# Tuning a nanobody against a bacterial DUF5619 domain-containing protein

The target is a bacterial DUF5619 domain-containing protein: MSIKNPEIPDFTGNRISITTEDEVLEFDAAKDMAKQKARELSADPMLLSWYRGKTGEYYPAFECGSSQKPAWIVFAEARGGDILVNINDGEYVFIYLSVD

The starting nanobody, numbered sequentially along its chain: QVQLVESGGGLVQAGGSLRLSCAASGRTLSFLSMAWFRQAPGKEREFVAAVRPSGRTEYADSVKGRFTISRDNAKNTVFLQMNSLKPEDTAVYYCAALDPGFDPTSESSVDYWGQGTQVTVSS

Co-folded model of the target and the binder:
């Protein structure tokens, strides 16, 4: 319900976009899809944060963002997150740390 | 690659106790939710207990008050203390881990499974 930032969040790492034909994409399915895509860049990517565009829900929920960056991006970047998977133009966004 | 290995299963008389352990390797558990599921012969696998990264715990109604889940992040290990065991607790017990913020009571949310350890409770 808060003011939404631009469709594509500012992020310094690798960005992957997925567009699906599904009218309804469930959260667990979105997670599996995002992880599978992130494995193209990292053998066992570690999920750091996520965002659900339809509800505004994000993890970790108690972190603070800024007017420039959402909390879930700030949290992930601070921990070295380097893979962002954006599904359906912000419907679901997942940020991973690559494990090499 | 998180690898989960359960131990501590066995045969125990009704009313007895067992402590299951789940040792993780490959990376630390600190960002993961950990859970125990169980599967009795001919039944679907069911949720037993979970502990989130925050330390918050959750239990199936059938085990609440009898089972206690705990984690020791320094040892990269999760435990299930099972007290007042009943024959209906007989099952293969599975350690599970999942990405943070997902529902640890839902089998479909689990990212990593252990091999399982048999618990048999005799009357």
């Amino acid at each position: 319900m808060s003011i939404k930032n631009p469709e594509i969040p500012d992020f310094t790492g690798n960005r992957i976009s997925i567009t699906t034909e599904d009218e309804v994409l469930e959260f667990d399915a979105a997670k599996d899809m995002a992880k599978q895509k992130a494995r193209e860049l990292s053998a066992d990517p570690m999920l750091l944060s996520w965002y659900r565009g339809k509800t505004g829900e994000y993890y970790p929920a108690f972190e603070c963002g800024s007017s420039q960056k959402p909390a879930w991006i700030v949290f992930a970047e601070a921990r070295g997150g380097d893979i962002l998977v954006n599904i359906n133009d912000g419907e679901y966004v997942f940020i991973y740390l690559s494990v090499d | 690659q998180v690898q989960l290995v359960e131990s501590g299963g066995g045969l125990v008389q009704a009313g007895g106790s067992l402590r299951l352990s789940c040792a993780a390797s490959g990376r630390t558990l600190s960002f993961l939710s950990m859970a125990w599921f169980r599967q009795a012969p001919g039944k679907e696998r069911e949720f037993v207990a979970a502990v989130r990264p925050s330390g918050r715990t959750e239990y199936a109604d059938s085990v609440k008050g009898r089972f206690t889940i705990s984690r020791d992040n320094a040892k990269n290990t999760v435990f299930l203390q099972m007290n007042s065991l009943k024959p209906e607790d007989t099952a293969v017990y599975y350690c599970a881990a999942l990405d943070p913020g997902f529902d640890p009571t839902s089998e479909s949310s689990v990212d990593y499974w252990g091999q399982g350890t048999q618990v048999t409770v005799s009357s």

All structures and outcomes here are computed predictions, not measurements, and real binding may differ.

## 1. Pro100Trp

Suppose Pro100Trp is introduced into the nanobody's CDR3 loop. Is binding predicted to drop?

Result: No, it is predicted to stay about level, and the starting design remains the running best.

Pro100 rests against the target's Tyr59 and makes a backbone hydrogen bond to its Trp50. Tryptophan instead hydrogen bonds to the target backbone at Leu47 and Leu48, and spreads across Leu48, Tyr59, Pro60, Phe62 and Phe75. The binder's Phe31 also reaches target Phe75. The wider footprint brings no clear gain, perhaps because it costs the Trp50 bond and proline's rigidity.

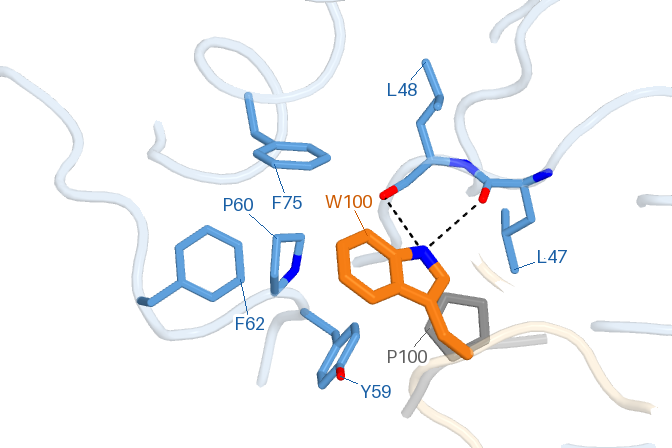
Pro100Trp, with the old side chain in gray, the new one in orange, and target residues including Leu48, Tyr59 and Phe75 in blue. Throughout, dashed lines are the polar contacts of just the one model drawn; the text goes by what most predictions agree on, which may be fewer bonds.

## 2. Phe31Tyr and Asp99Phe

Is pairing Phe31Tyr in CDR1 with Asp99Phe in CDR3 deleterious to binding?

Result: Yes, the pair is predicted to be deleterious, and it is not kept.

In the running best, Phe31 lies against the target's Met46, while Asp99 touches target Lys31 and Leu47 and forms a salt bridge with Lys35. The variant cannot be placed reliably on the target, so its contacts are unknown. Phenylalanine cannot make that salt bridge, but the loss cannot be assigned to either substitution alone.

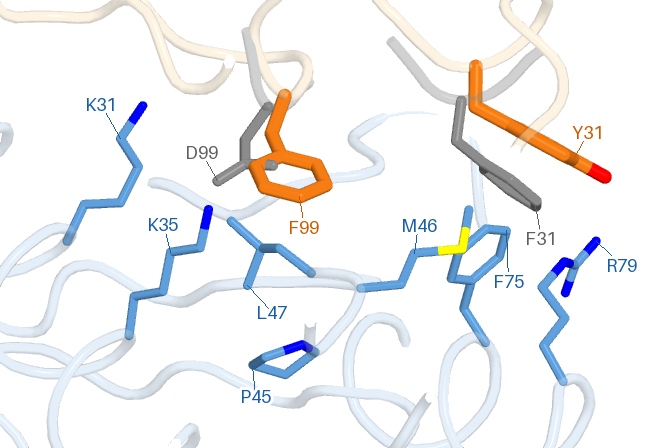
Phe31Tyr and Asp99Phe, with target residues including Lys31, Lys35, Met46 and Leu47.

## 3. Phe102Tyr

If the running best acquires Phe102Tyr in CDR3, which way does binding move?

Result: Downward, according to the prediction, so Phe102 stays.

Phe102 nestles among the target's Phe27, Lys31 and Trp50, where a helix meets a strand. Tyrosine adds only a hydroxyl, yet the variant has no dependable binding position. This largely nonpolar spot may lack either the room or a hydrogen bond partner for the extra group.

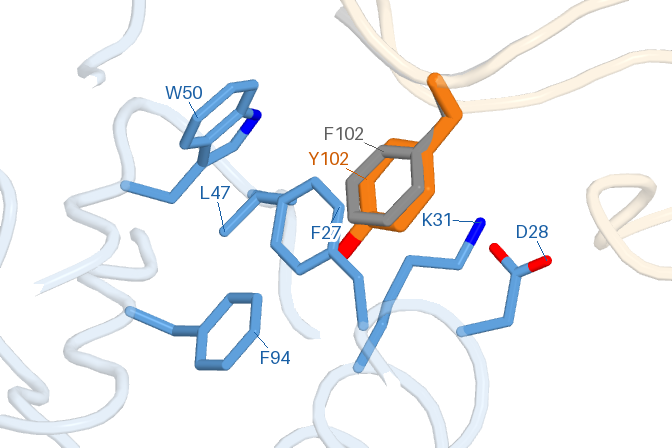
Phe102Tyr laid onto the earlier design's pose, near target Phe27, Lys31, Trp50 and Phe94.

## 4. Pro53Val

For binding, is Pro53Val in CDR2 an improvement or a regression?

Result: A large predicted improvement. This variant becomes the running best.

Pro53 has no consistent contact with the target, and valine only grazes the target's Tyr59. So light a touch does not explain so large a gain. Replacing proline frees the backbone, which might let CDR2 and its neighboring loops settle more favorably.

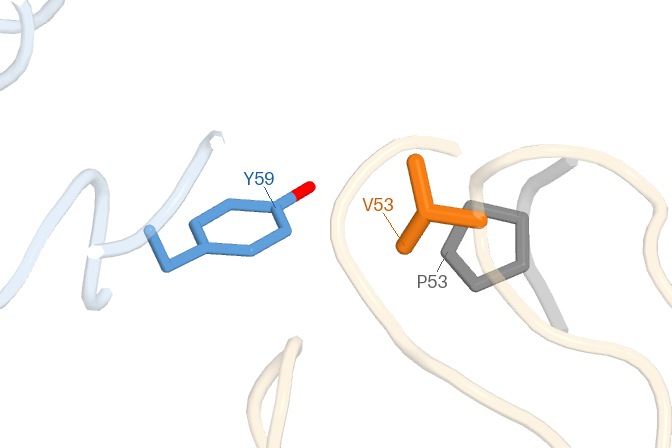
Pro53Val, with the target's Tyr59.

## 5. Phe102Arg and Tyr112Ile

How is binding affected by Phe102Arg together with Tyr112Ile, both in CDR3?

Result: Very negatively, in the prediction. Neither is carried forward.

Phe102 sits against the target's Phe27, Asp28, Lys31 and Trp50, and Tyr112 hydrogen bonds to target Asp44. No trustworthy arrangement emerges for the variant. Arginine would bring a positive charge beside the target's Lys31, and isoleucine has no hydroxyl to offer Asp44. Either change, or both, could be responsible.

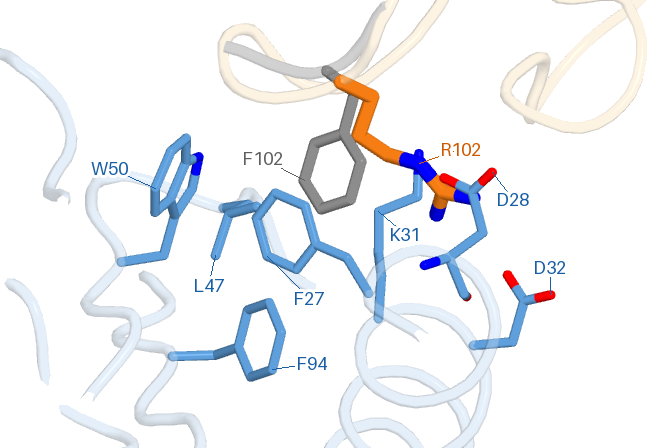
Phe102Arg laid onto the earlier design's pose, near target Phe27, Asp28, Lys31 and Trp50.

## 6. Leu32Tyr and Asp99Phe

Rank a variant with Leu32Tyr in CDR1 and Asp99Phe in CDR3 against the running best: which binds more strongly?

Result: The variant is predicted to be stronger. Both substitutions join Val53 in the running best.

Leu32 has no steady partner, whereas Tyr32 reaches the target's Met46. Phe99 gives up aspartate's salt bridge and lies against target Lys31, Lys35 and Leu47. Lysine has a long hydrocarbon stem beneath its charged tip, so a ring can be a suitable neighbor.

Elsewhere, binder Arg27 gains contact with target Val99, and binder Ser108 gains a backbone hydrogen bond to target Lys31. Binder Ser109 loses its hydrogen bonds to target Asp28 and Lys31, and binder Asp111 loses its salt bridge to that lysine. Added packing may outweigh these polar losses, though neither substitution can take the credit alone.

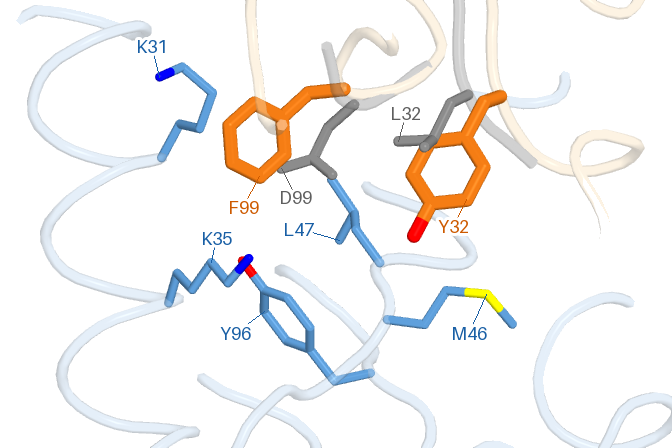
Leu32Tyr and Asp99Phe, with target Lys31, Lys35, Met46, Leu47 and Tyr96.

## 7. Phe31Asp

Assume Phe31Asp is introduced into CDR1. Is binding predicted to drop?

Result: Yes, it is predicted to drop, and the running best is unchanged.

Phe31 now leans on the target's Met46, Leu48 and Arg79. Aspartate holds no lasting contact, even with the oppositely charged arginine. Binder Tyr32 also loses target Met46, and binder Arg27 loses target Val99. The binder's Phe99 trades target Lys31 for Leu48 and Trp50, and its Gln1 gains a backbone hydrogen bond to target Asp44. A short, charged side chain seems a poor replacement for a ring on this patch.

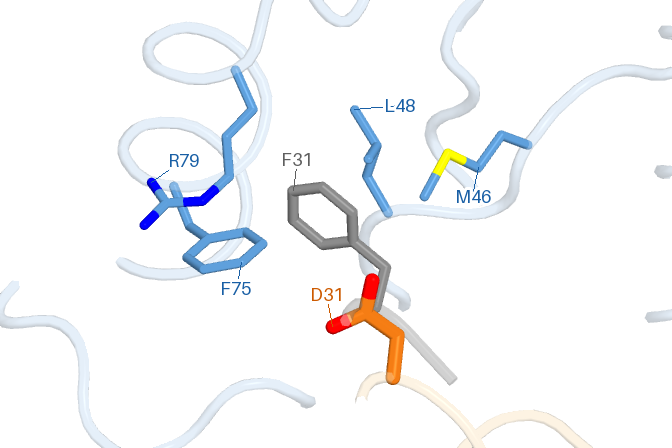
Phe31Asp, with target Met46, Leu48, Phe75 and Arg79.

## 8. Pro100Leu

Is Pro100Leu in CDR3 deleterious to binding?

Result: Yes, it is predicted to be strongly deleterious, so proline stays.

Pro100 touches the target's Leu47 and Tyr59 and keeps its backbone hydrogen bond to Trp50. With leucine, the nanobody's placement becomes uncertain. Proline may hold the loop in a useful shape. Tryptophan, tolerated in the starting design, perhaps makes up for losing that shape through contacts that leucine cannot supply.

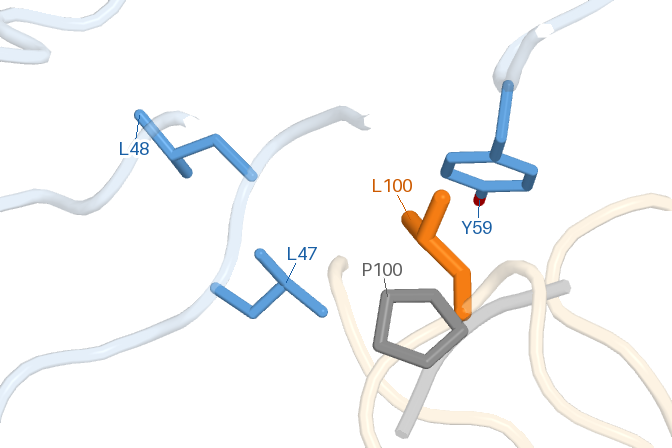
Pro100Leu laid onto the earlier design's pose, near target Leu47, Leu48 and Tyr59.

## 9. Phe31Thr and Phe99Leu

If the running best acquires Phe31Thr in CDR1 and Phe99Leu in CDR3, which way does binding move?

Result: It is expected to move sharply downward. The pair is dropped.

Phe31 covers the target's Met46, Leu48 and Arg79, and Phe99 covers its Lys31, Lys35 and Leu47. Both rings give way to smaller side chains, and no reliable complex emerges. Reduced packing is a plausible cause, though the two effects cannot be separated.

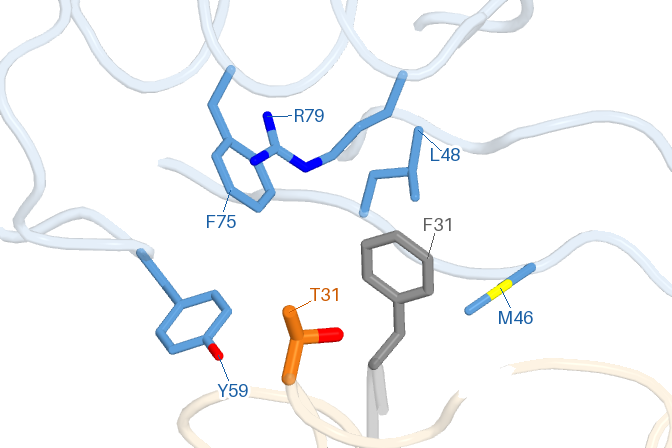
Phe31Thr, with target residues including Met46, Leu48 and Arg79.

## 10. Arg27Asn and Tyr32Ser

Is the CDR1 variant with Arg27Asn and Tyr32Ser an improvement or a regression?

Result: A large regression in predicted binding. The running best stands.

Arg27 forms a salt bridge with the target's Asp44, hydrogen bonds to that residue's backbone, and stretches along target Met46 and Val99. Tyr32 also meets Met46. The variant's position is too uncertain to read contacts from, but asparagine and serine are probably too short for these roles, and asparagine has no charge to pair with Asp44.

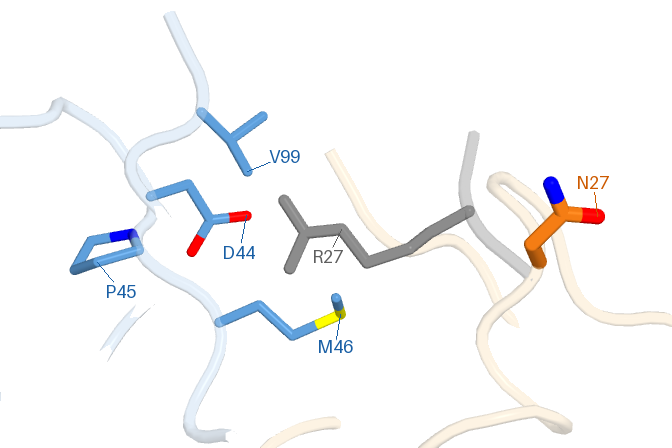
Arg27Asn laid onto the earlier design's pose, near target Asp44, Pro45, Met46 and Val99.

## 11. Phe31Tyr

How is binding affected by Phe31Tyr alone in CDR1?

Result: Positively, the prediction says. Tyr31 enters the running best.

Tyrosine meets the same target residues as phenylalanine: Met46, Leu48 and Arg79. Its hydroxyl may suit the polar surroundings of the arginine, but no new hydrogen bond appears, so the contacts leave the gain unexplained.

Variant 2 also combines Tyr31 with Phe99, and fares worse than its parent. Here the binder carries Val53 and Tyr32 as well, which suggests that a substitution's value depends on the rest of the design.

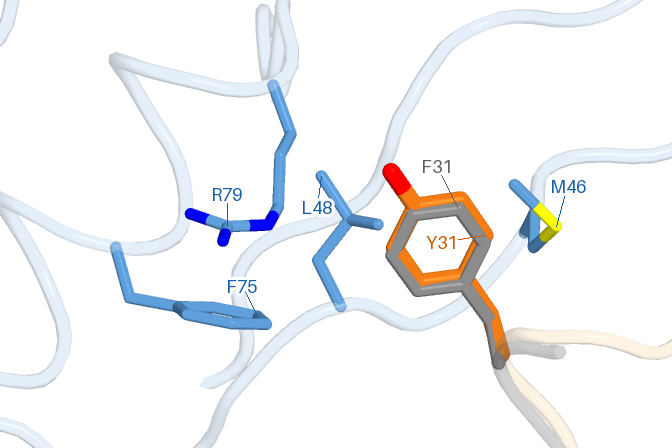
Phe31Tyr, with target Met46, Leu48, Phe75 and Arg79.

## 12. Phe99Tyr

Set Phe99Tyr in CDR3 against the running best: which binds more strongly?

Result: The running best is predicted to bind far more strongly, and it is retained.

Tyr99 still lies against the target's Lys31, Lys35 and Leu47. However, binder Tyr31 loses target Leu48, and binder Pro100 loses target Leu47. Accommodating the hydroxyl may ease these residues away from the target's strand. The same small chemical change that helps at binder position 31 is costly here.

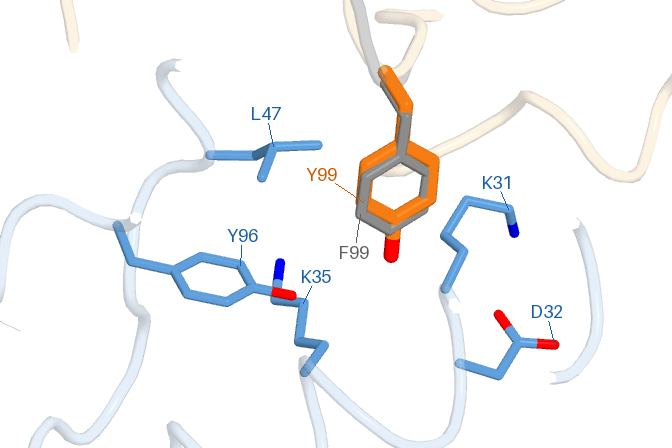
Phe99Tyr, with target Lys31, Asp32, Lys35, Leu47 and Tyr96.

## 13. Gly101Arg

Suppose Gly101Arg is introduced into CDR3. Is binding predicted to drop?

Result: Yes, it is predicted to drop steeply. Glycine stays.

Gly101 only brushes the target's Trp50 and Tyr59, but it links Pro100 and Phe102, both closely engaged binder residues. The arginine variant finds no convincing position on the target. Glycine can adopt backbone angles that other residues resist, and this loop may need that freedom or simply lack room for a side chain.

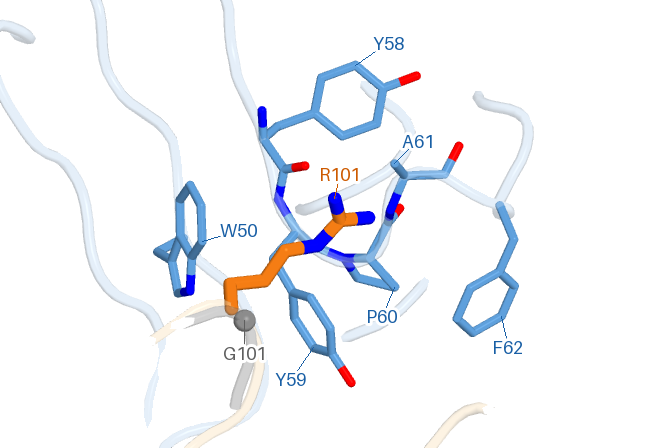
Gly101Arg laid onto the earlier design's pose, near target Trp50, Tyr58, Tyr59 and Phe62.

## 14. Arg27Phe and Phe102Gln

Is combining Arg27Phe in CDR1 with Phe102Gln in CDR3 deleterious to binding?

Result: Yes, severely so in the prediction. Neither is kept.

The first substitution removes the charge that pairs with target Asp44. The second puts a polar amide in place of the ring that meets target Phe27, Lys31 and Trp50. The modelled complex is too doubtful to show new contacts, and either loss could account for the decline.

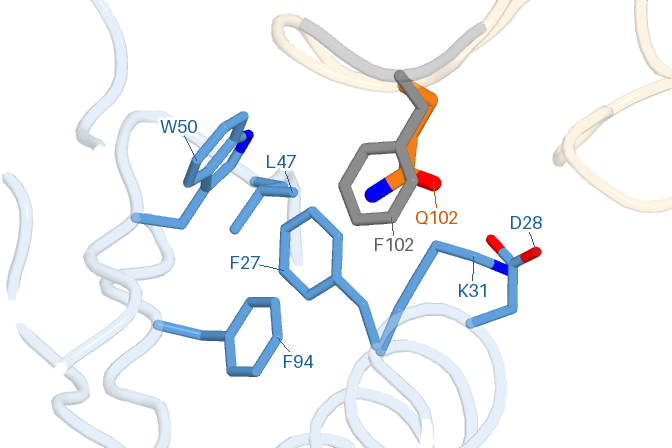
Phe102Gln laid onto the earlier design's pose, near target Phe27, Lys31 and Trp50.

## 15. Gly101Met

If the running best takes on Gly101Met in CDR3, which way does binding move?

Result: Far downward, by the prediction, so the substitution is discarded.

Methionine is flexible and uncharged, yet putting it where glycine skims the target's Trp50 and Tyr59 again leaves the binding geometry unresolved. Arginine's charge is therefore unlikely to be the whole problem at this position. Crowding or backbone strain would fit both results.

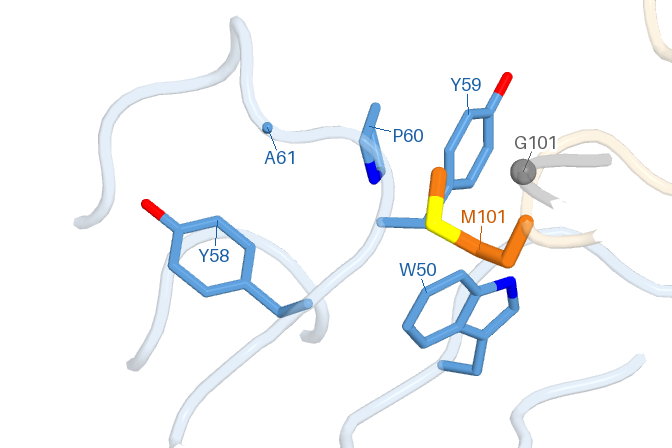
Gly101Met laid onto the earlier design's pose, near target Trp50, Tyr58 and Tyr59.

## 16. Arg27Trp

Is Arg27Trp in CDR1 an improvement or a regression over the running best?

Result: A major regression in predicted binding. Arg27 remains.

Tryptophan keeps contact with the target's Met46, but loses Val99 and both the salt bridge and hydrogen bond to Asp44. The nanobody also shifts. Its Tyr31 stops packing against target Met46, Leu48 and Arg79, instead touching Phe75 and hydrogen bonding to Arg79, while its Phe99 picks up target Leu48. This single substitution suggests that arginine's hold on Asp44 helps position the whole interface.

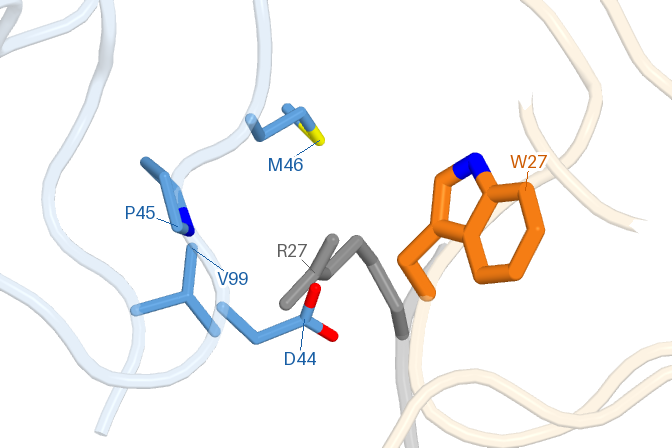
Arg27Trp, with target Asp44, Pro45, Met46 and Val99.

## 17. Pro100Gln

How does Pro100Gln in CDR3 affect binding?

Result: Negatively, with a large predicted loss. The running best is unchanged.

Glutamine preserves the backbone hydrogen bond to target Trp50 and the contact with Tyr59, but loses Leu47, and the nanobody moves. Binder Tyr31 leaves target Met46, Leu48 and Arg79 for Phe75, while binder Phe99 gains target Leu48 and Ser49. The hydrogen bond alone appears insufficient, which fits a shaping role for proline's ring.

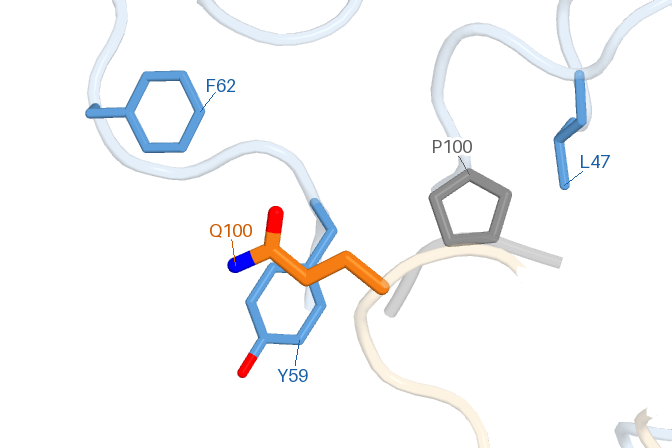
Pro100Gln, with target Leu47, Tyr59 and Phe62.

## 18. Gly101Glu

Rank Gly101Glu in CDR3 against the running best: which binds more strongly?

Result: The running best, by a wide predicted margin. Glutamate is not kept.

Glycine's light contact with target Trp50 and Tyr59 gives way to a complex that cannot be modelled with confidence. Positive, neutral and negative side chains all fare badly here, pointing to space or backbone shape as the constraint. All three are fairly long, however, and small replacements are untested.

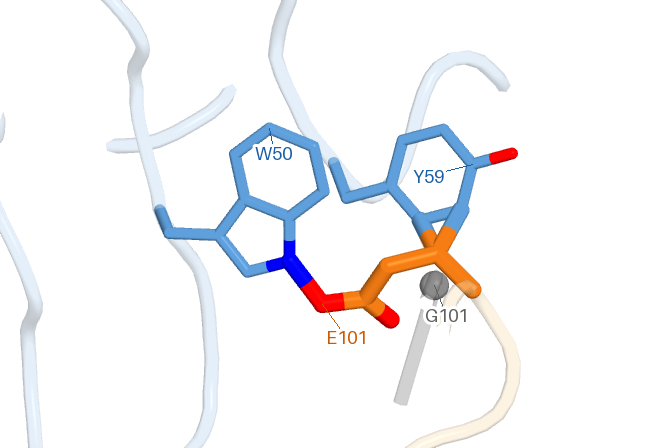
Gly101Glu laid onto the earlier design's pose, near target Trp50 and Tyr59.

## The final design

The best design overall is variant 11: QVQLVESGGGLVQAGGSLRLSCAASGRTLSYYSMAWFRQAPGKEREFVAAVRVSGRTEYADSVKGRFTISRDNAKNTVFLQMNSLKPEDTAVYYCAALFPGFDPTSESSVDYWGQGTQVTVSS

It carries Phe31Tyr, Leu32Tyr, Pro53Val and Asp99Phe. It is predicted to bind far better than the starting nanobody, with moderate confidence in the modelled interface.

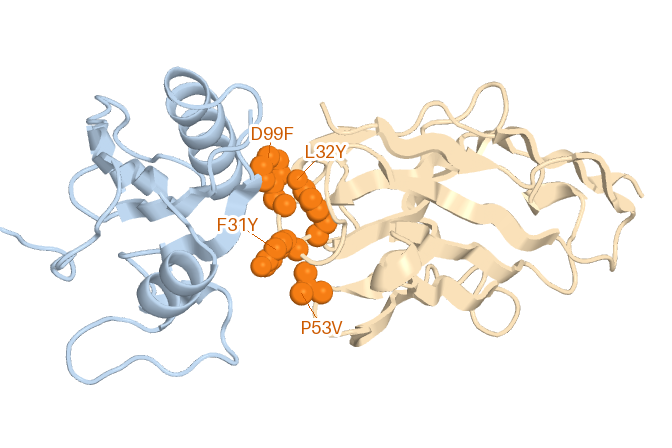
The final complex, with the target in pale blue, the binder in pale orange, and side chains that differ from the start as orange spheres.

## What this target wants from a binder

The predictions favor a nonpolar stretch of CDR3 running from Phe99 to Phe102. Phe99 lies against target Lys31, Lys35 and Leu47, Pro100 meets target Leu47 and Tyr59 while its backbone bonds to Trp50, Gly101 stays small, and Phe102 sits among target Phe27, Lys31 and Trp50. Polar contacts follow along the loop, though none is tested alone: binder Ser108 with target Asp28 and Lys31, binder Asp111 with target Lys35, and binder Tyr112 with target Lys35 and Asp44.

In CDR1, they favor arginine at position 27 to pair with target Asp44, and aromatic rings at 31 and 32 over target Met46, with tyrosine the best tried at 31. In CDR2, valine is strongly preferred to proline at 53, despite making little contact.

The predictions argue against adding a hydroxyl at binder position 99 or 102, placing a long side chain at 101, replacing Pro100 with leucine or glutamine, shrinking the ring at 31 to a small polar group, or exchanging Arg27 for an aromatic residue. These preferences depend on context, so a substitution that fares poorly in one combination can be worth retesting once the rest of the binder has changed.